# Recognition of a helical face of FliT by a nanobody

The surface covered by this nanobody belonged to the flagellar protein FliT of Pseudomonadota. It was built from helices and mixed nonpolar side chains, including methionines, with acidic and basic ones. All structures and outcomes described here were computed predictions, and none was confirmed by experiment.

The target sequence was: MGAPQVIANYESLSALTGQMLEAAKDGEWDQLISIEQQCSELVAAMKLLDAETMLDEAANQLKKQLISKILSEDAEIRKRVQTWMSQLELSMQSNRQEQRLLHAYGA

The starting nanobody was: QVQLQESGGGSVQAGGSLTLSCAASGYNNGILLFGWFRQAPGKENEGVAAILTFRAITTYADSVKGRFTISRDNAKDTVYLRMNSLKPEDTAIYYCASPGNPNSPLNYFKYWGQGTQVTVSS

Backbone model:
Amino acid sequence: MGAPQVIANYESLSALTGQMLEAAKDGEWDQLISIEQQCSELVAAMKLLDAETMLDEAANQLKKQLISKILSEDAEIRKRVQTWMSQLELSMQSNRQEQRLLHAYGA
Amino acid sequence: QVQLQESGGGSVQAGGSLTLSCAASGYNNGILLFGWFRQAPGKENEGVAAILTFRAITTYADSVKGRFTISRDNAKDTVYLRMNSLKPEDTAIYYCASPGNPNSPLNYFKYWGQGTQVTVSS
Repeated sequence: MGAPQVIANYESLSALTGQMLEAAKDGEWDQLISIEQQCSELVAAMKLLDAETMLDEAANQLKKQLISKILSEDAEIRKRVQTWMSQLELSMQSNRQEQRLLHAYGA
Repeated sequence: QVQLQESGGGSVQAGGSLTLSCAASGYNNGILLFGWFRQAPGKENEGVAAILTFRAITTYADSVKGRFTISRDNAKDTVYLRMNSLKPEDTAIYYCASPGNPNSPLNYFKYWGQGTQVTVSS
């Protein structure tokens, strides 16, 4: 509702983004997909609150810092996910029991 | 219950374009990973394209890169496959598919649509 909730939401999104990057680095693709879902839900909620909330200058600067960190980590996540998803095409052509081979190839 | 429904198939001459749609319903939080597959007569299923829907990160089979584009409607659980420069080799039944819950992408796609026929004539 107010400014503290807007900042708390950006802090939560920053934390989820960091966890997603760590999952990508560790090749934990099931965990990465789960975090993607959590991010999607949080961003949907944030759009409703952010549009109606005025922030003071200190809060605006903190929001900008959080967004900058999120975008930097998102860029690295995208690179790693793109590589994994390219490997996913190969497993889509194989038996369903071959999901462990996807881990070996793409992680 | 997750249900997937393809539409947009049809007949087109080589060089033409078609756009397929896949509408999803019954999924608790929307579809996170979405794949298009196809099966030509006498051939095995092959993956065509996939999208991680929130971040719109995509991948394509080599045979369709540069010609096909997978995308998602931000407001709906609908995914599209825009197919340009179609070739007779693209003739197939096209299926959309999705994993179950968030732990599913490594366990193969579990939910499948009924398929839509795409026929590309010379």

Numbering runs sequentially along each chain and follows no antibody scheme. At the start, the binder's CDR1 lay against target I33, Q37 and M85, while CDR2 spanned the helices bearing E36 and R78. Binder F37 in the framework and F109 in CDR3 covered target M92.

## The helical sites around E36 and M92

The first design carried F54R in CDR2. The phenylalanine had rested against target E36, C39, S40 and V43, with a backbone hydrogen bond to E36. The edit was a predicted loss for binding and was dropped. The variant could not be placed reliably on the target, so no contacts explained the result.

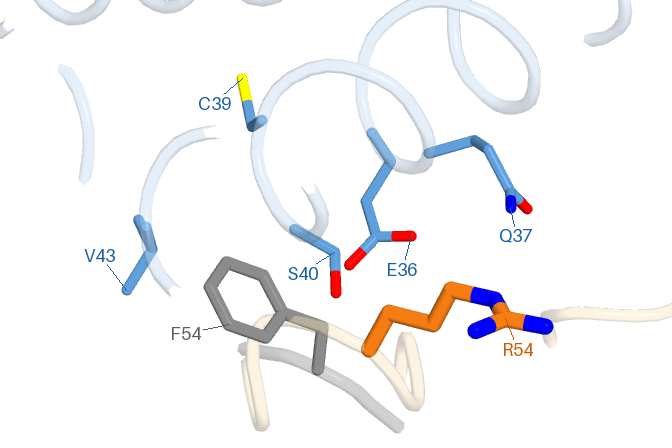
The F54R site is shown with target E36, Q37, C39, S40 and V43, the old side chain in gray, the new one in orange and target residues in blue. In every panel, a dashed line is a polar contact in that particular model; the description keeps to bonds found in a majority of the models.

F109W changed the CDR3 ring that lay on target M92. In this variant, predicted recognition of the target was better, and it became the best design so far. The tryptophan kept M92 and also reached L88, while binder L33 gained contact with target W84. L88 and M92 sat a helical turn apart, and the broader indole probably suited the nonpolar strip they formed.

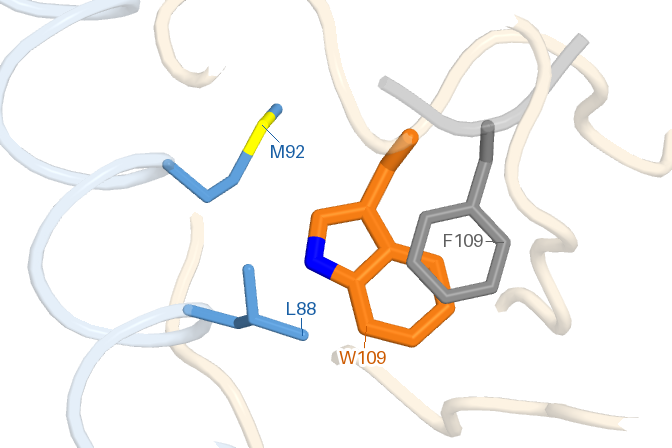
F109W is shown with target L88 and M92.

A50D+F54H+A56R altered CDR2. Binder A50 had only grazed target M85 and E89, and A56 had brushed R78, whereas F54 lay on E36 and S40 with its backbone bond to E36. With these edits, engagement was expected to be severely impaired, and they were discarded. No dependable model of the complex emerged, and no single edit could be blamed.

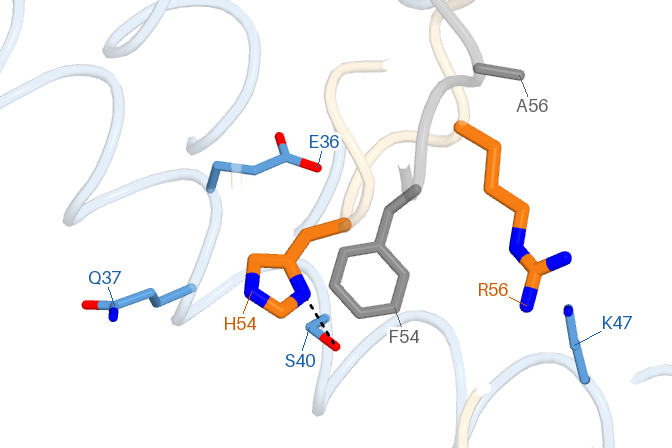
F54H and A56R are shown with target E36, Q37, S40 and K47.

I51V shortened a CDR2 residue in marginal contact with target M85. Once it was made, the binder was predicted to grip about as tightly as the best design so far, and I51 was retained. Valine met M85 just as lightly, suggesting that the missing methyl group had contributed little to the interface.

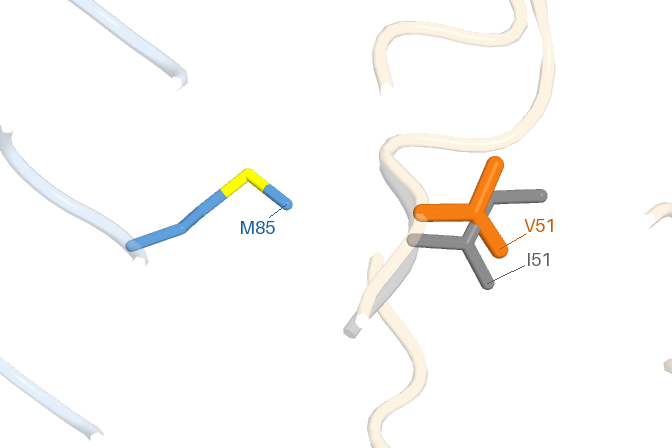
I51V is shown beside target M85.

Consider F54R again, now alongside W109, where F54 contacted target E36 and S40 and kept the backbone bond. The edit greatly worsened modelled binding and was rejected. The binder's placement was again uncertain, although a flexible cation may simply have been a poor substitute for a flat ring against this helix.

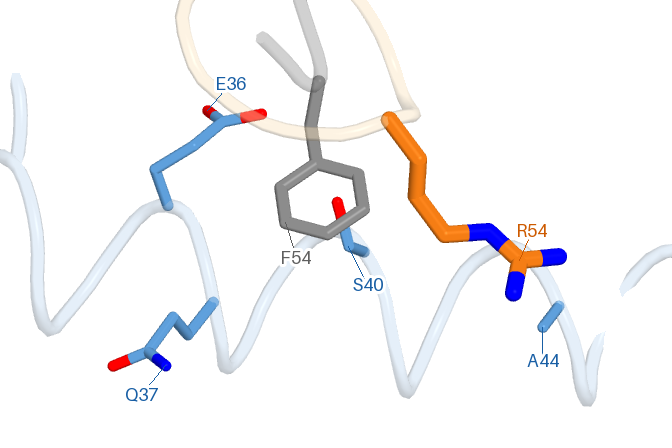
F54R is shown with target E36, Q37, S40 and A44.

## The patch around W29, D30 and I33

L32N+N101S+P102L changed CDR1 and CDR3 together. Binder L32 had touched target I33 and Q37, N101 had no lasting partner, and P102 had skimmed D30. The computed verdict was beneficial, and all three edits were carried forward.

In a shifted pose, binder N32 and S101 both hydrogen-bonded to target D30, and N32 still touched I33. Binder L102 settled against target W29, D30 and W84, with a backbone hydrogen bond to D30. Elsewhere, binder L33 traded target W84 and M85 for L88, binder L52 traded E36 for W84, and binder A50 reached M92. Polar partners for the aspartate and a leucine against the tryptophans offered a plausible explanation, but the contributions could not be separated.

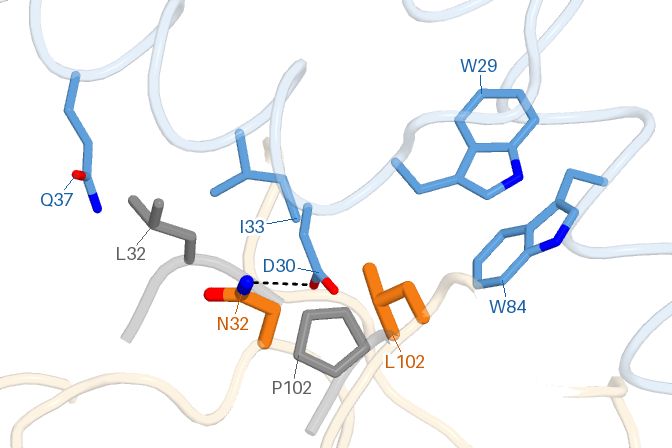
P102L and L32N are shown with target W29, D30, I33, Q37 and W84.

N32I replaced the new asparagine, which bonded to target D30 and touched I33. It was a loss for predicted binding, so N32 stayed. Isoleucine kept only I33, and the binder moved: its L106 left target W84 and Q87, its T59 left E89, and its Y108 met L88. A small polar residue may have been easier to accommodate beside D30 than a branched hydrocarbon.

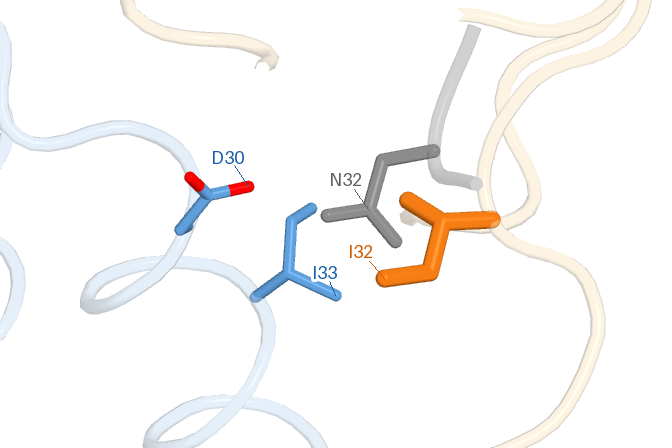
N32I is shown with target D30 and I33.

## CDR2 across the helices bearing E36 and D74

R55Y removed an arginine that formed salt bridges with target E36 and D74 but lay near the similarly charged R78. In this variant, modelled recognition was intact but no better, and R55 was kept. Tyrosine hydrogen-bonded to D74 and lay along D74, I77, R78 and V81. That packing, with relief from charge repulsion, may have offset the lost salt bridges. Other contacts also changed, including loss of the bond from binder N32 to target D30.

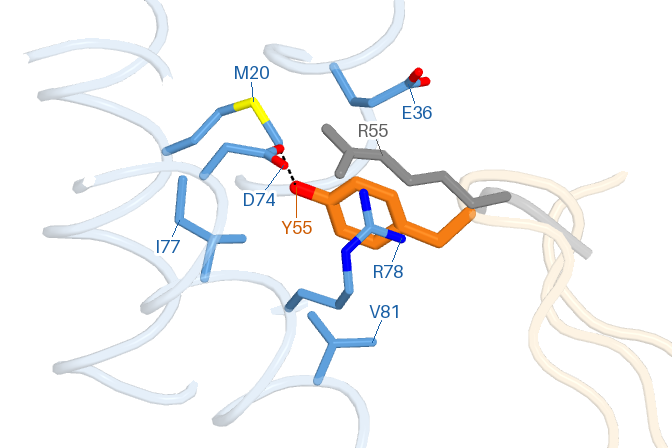
R55Y is shown with target M20, E36, D74, I77, R78 and V81.

L52Y changed a CDR2 leucine that sat against target I33, W84 and M85. Once it was made, the binder was expected to hold the target more tightly, and this became the best design so far. Tyrosine preserved those contacts, added V81 and E36, and hydrogen-bonded to E36. It probably fitted because a ring tipped with a hydroxyl could serve both a nonpolar patch and its acidic edge.

The pose shifted too, returning binder L33 to target W84 and M85 and moving binder F54 from target M20 and L32 to Q37. Binder N32 lost its bond to D30, which therefore seemed dispensable.

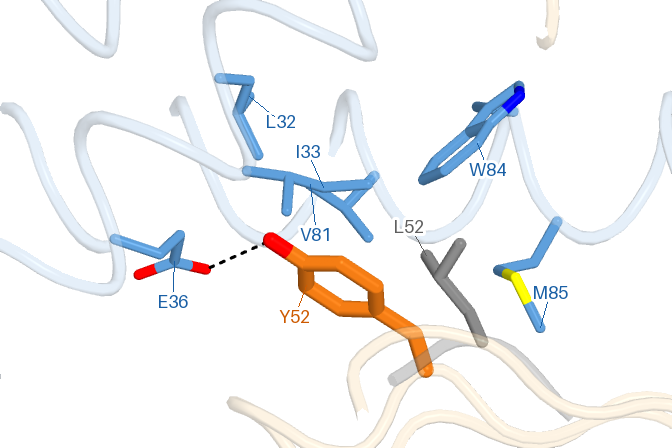
L52Y is shown with target L32, I33, E36, V81, W84 and M85.

The next design combined F54L+R55K+G100L. Binder F54 had contacted target E36 and Q37, R55 had paired with E36 and D74 while touching I77, and G100 in CDR3 had grazed D30. With this combination, predicted engagement was heavily impaired, and it was set aside. L54 retained only E36, and L100 found no stable partner. K55 kept both salt bridges and made a backbone bond to R78, but missed I77. The salt bridges were apparently insufficient, although the responsible edit remained unknown.

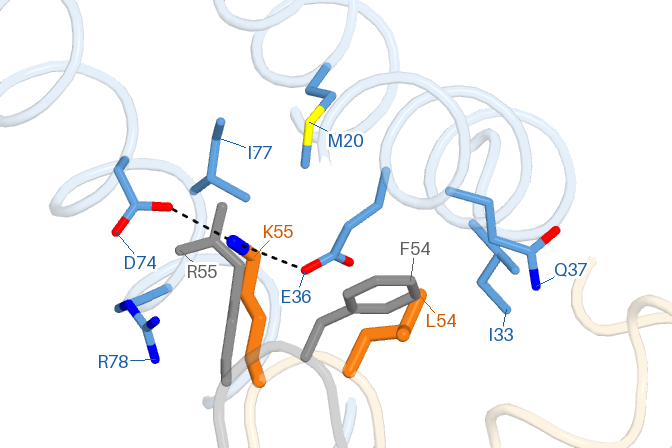
R55K and F54L are shown with target M20, I33, E36, Q37, D74, I77 and R78.

Consider next R55Q, which put a neutral amide where arginine had met target E36, D74 and I77. It sharply worsened computed binding and was not kept. Glutamine rested only on R78, while binder F54 lost target Q37 and binder T59 lost M85. It probably gave up the ionic contacts with too little packing in return.

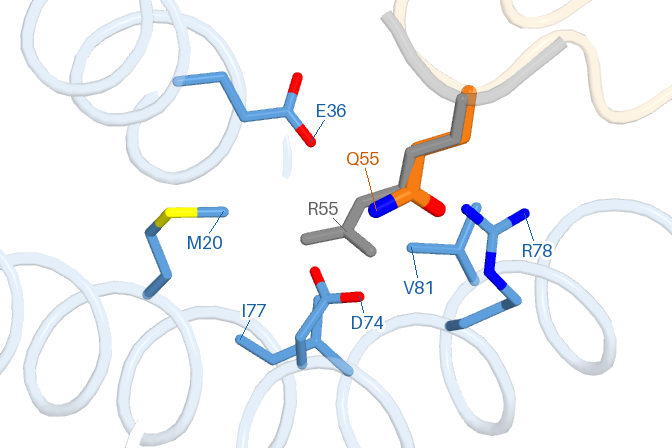
R55Q is shown with target M20, E36, D74, I77, R78 and V81.

R55L placed a hydrocarbon at the same site, removing the arginine that linked E36, D74 and I77. The predicted verdict was strongly detrimental, and R55 again remained. Leucine touched target R78 and V81 and made a backbone bond to R78, but reached neither acid nor I77. Nonpolar contact alone seemed inadequate here.

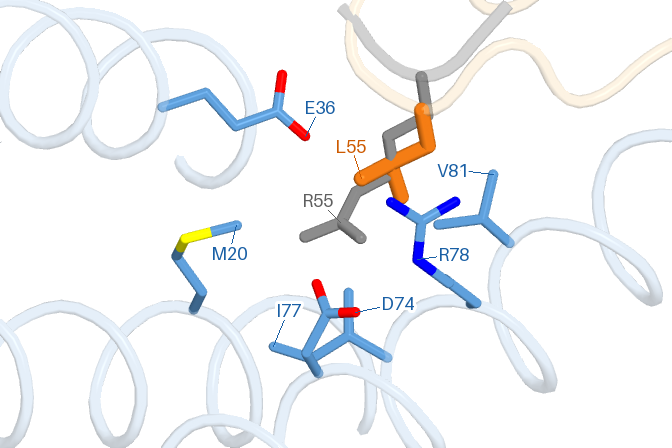
R55L is shown with target M20, E36, D74, I77, R78 and V81.

## The strip from M85 to M92

A50I enlarged a CDR2 alanine that touched target M92. The edit was a loss for modelled binding and was dropped. Isoleucine contacted both M85 and M92, but binder T59 lost M85 and binder W109 lost L88. The extra bulk may have gained its contact at the expense of its neighbours.

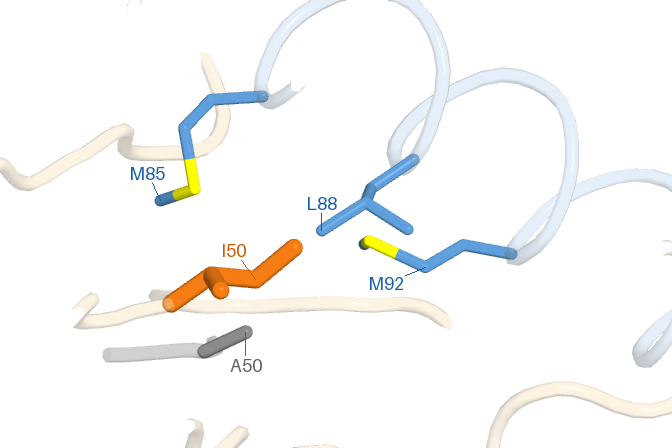
A50I is shown with target M85, L88 and M92.

## CDR2 and its neighbouring loops

R55Y was then made with Y52 present, replacing the arginine at target E36, D74 and I77. Predicted recognition was essentially unchanged, and the best design so far stood. In a shifted pose, tyrosine again hydrogen-bonded to D74 and covered I77, R78 and V81, with a backbone bond to R78. Binder F54 lost target Q37, as it had with R55Q and R55L, so that loss was unlikely to explain their results by itself.

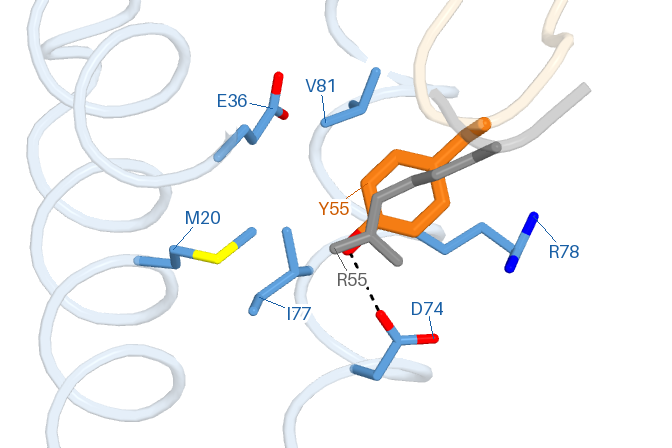
R55Y is shown among target M20, E36, D74, I77, R78 and V81.

F54Y+I57R+L102G spanned CDR2 and CDR3. Binder F54 had lain on target E36 and Q37, I57 on R78, V81, Q82 and M85, and L102 on W29, I33 and W84. With these edits, engagement was expected to be impaired, and none was adopted.

Y54 spread over target M20, L32, E36, I77, R78 and V81 and hydrogen-bonded to D74. R57 touched V81 and bonded to Q82, while G102 made no persistent contact. As the binder shifted, its Y52 left target E36 for W29. Lost packing at positions 57 and 102 may have outweighed the new contacts, but no edit was tested alone.

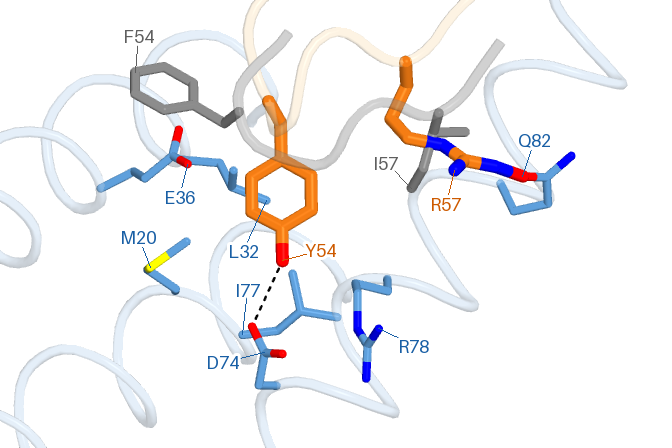
F54Y and I57R are shown with target M20, L32, E36, D74, I77, R78 and Q82.

N32S+Y52N+F54R changed CDR1 and CDR2. Binder N32 had touched target I33, Y52 had bonded to E36 amid I33, V81, W84 and M85, and F54 had met E36 and Q37. Once these edits were made, the predicted grip was far looser, and they were discarded. No trustworthy pose was available to explain this. The result agreed with the earlier F54R designs, though removing the Y52 ring may also have mattered.

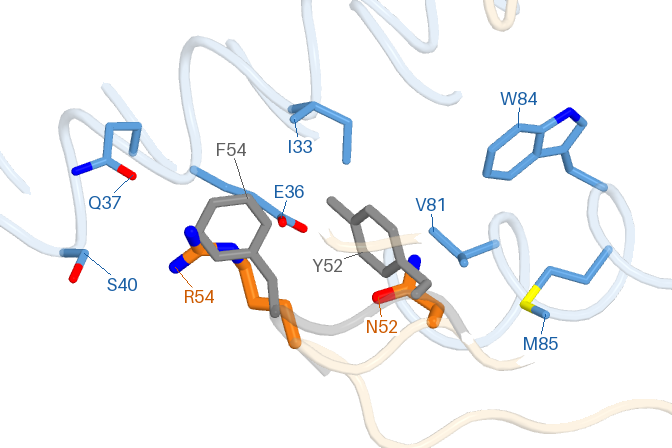
Y52N and F54R are shown with target I33, E36, Q37, S40, V81, W84 and M85.

Consider R55H, which exchanged the arginine at target E36, D74 and I77 for a compact ring. It greatly worsened predicted binding and was rejected. Histidine hydrogen-bonded to D74 and met R78 through packing and a backbone bond, but did not reach I77. With Y52 present, only arginine and tyrosine at position 55 had engaged both D74 and I77, suggesting that reach mattered as well as polarity.

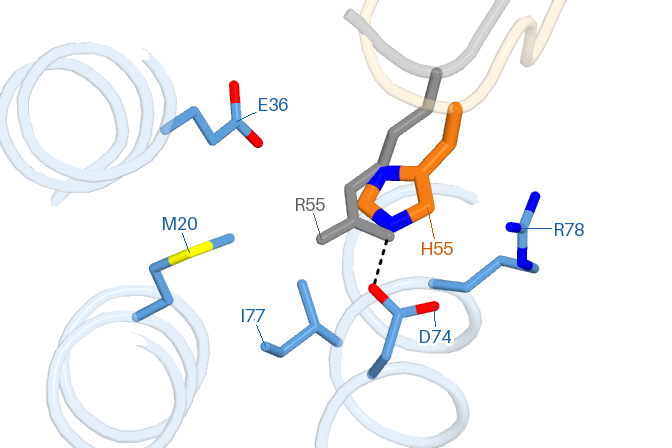
R55H is shown with target M20, E36, D74, I77 and R78.

## The assembled interface

The best design overall carried L32N+L52Y+N101S+P102L+F109W. Its predicted binding was far better than that of the starting nanobody, although the interface was modelled with only moderate confidence.

Its sequence was: QVQLQESGGGSVQAGGSLTLSCAASGYNNGINLFGWFRQAPGKENEGVAAIYTFRAITTYADSVKGRFTISRDNAKDTVYLRMNSLKPEDTAIYYCASPGSLNSPLNYWKYWGQGTQVTVSS

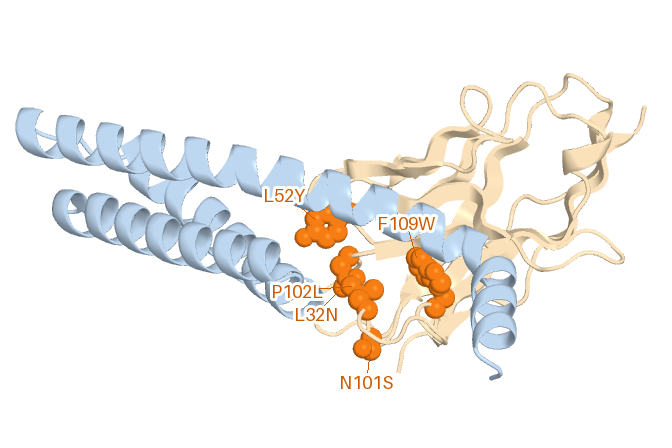
The whole final complex is shown with the target in pale blue, the binder in pale orange and the side chains that differ from the start as orange spheres.

The predictions favored broad nonpolar coverage with well-placed polar groups. Binder Y52 covered target I33, V81, W84 and M85 while bonding to E36, and binder W109 spanned L88 and M92. Binder L33, F37, I57, T59 and Y108 added packing along the stretch from R78 to M92. A leucine at binder position 102, against target W29, I33 and W84, was favored as part of a set with polar N32 and S101.

At binder position 55, the predictions favored a long side chain with a polar tip that reached target D74 and I77, either arginine or tyrosine. They also favored keeping phenylalanine at 54 and a small alanine at 50. The substitutions to avoid, on this evidence, were arginine at 54, isoleucine at 32 or 50, and glutamine, leucine or histidine at 55.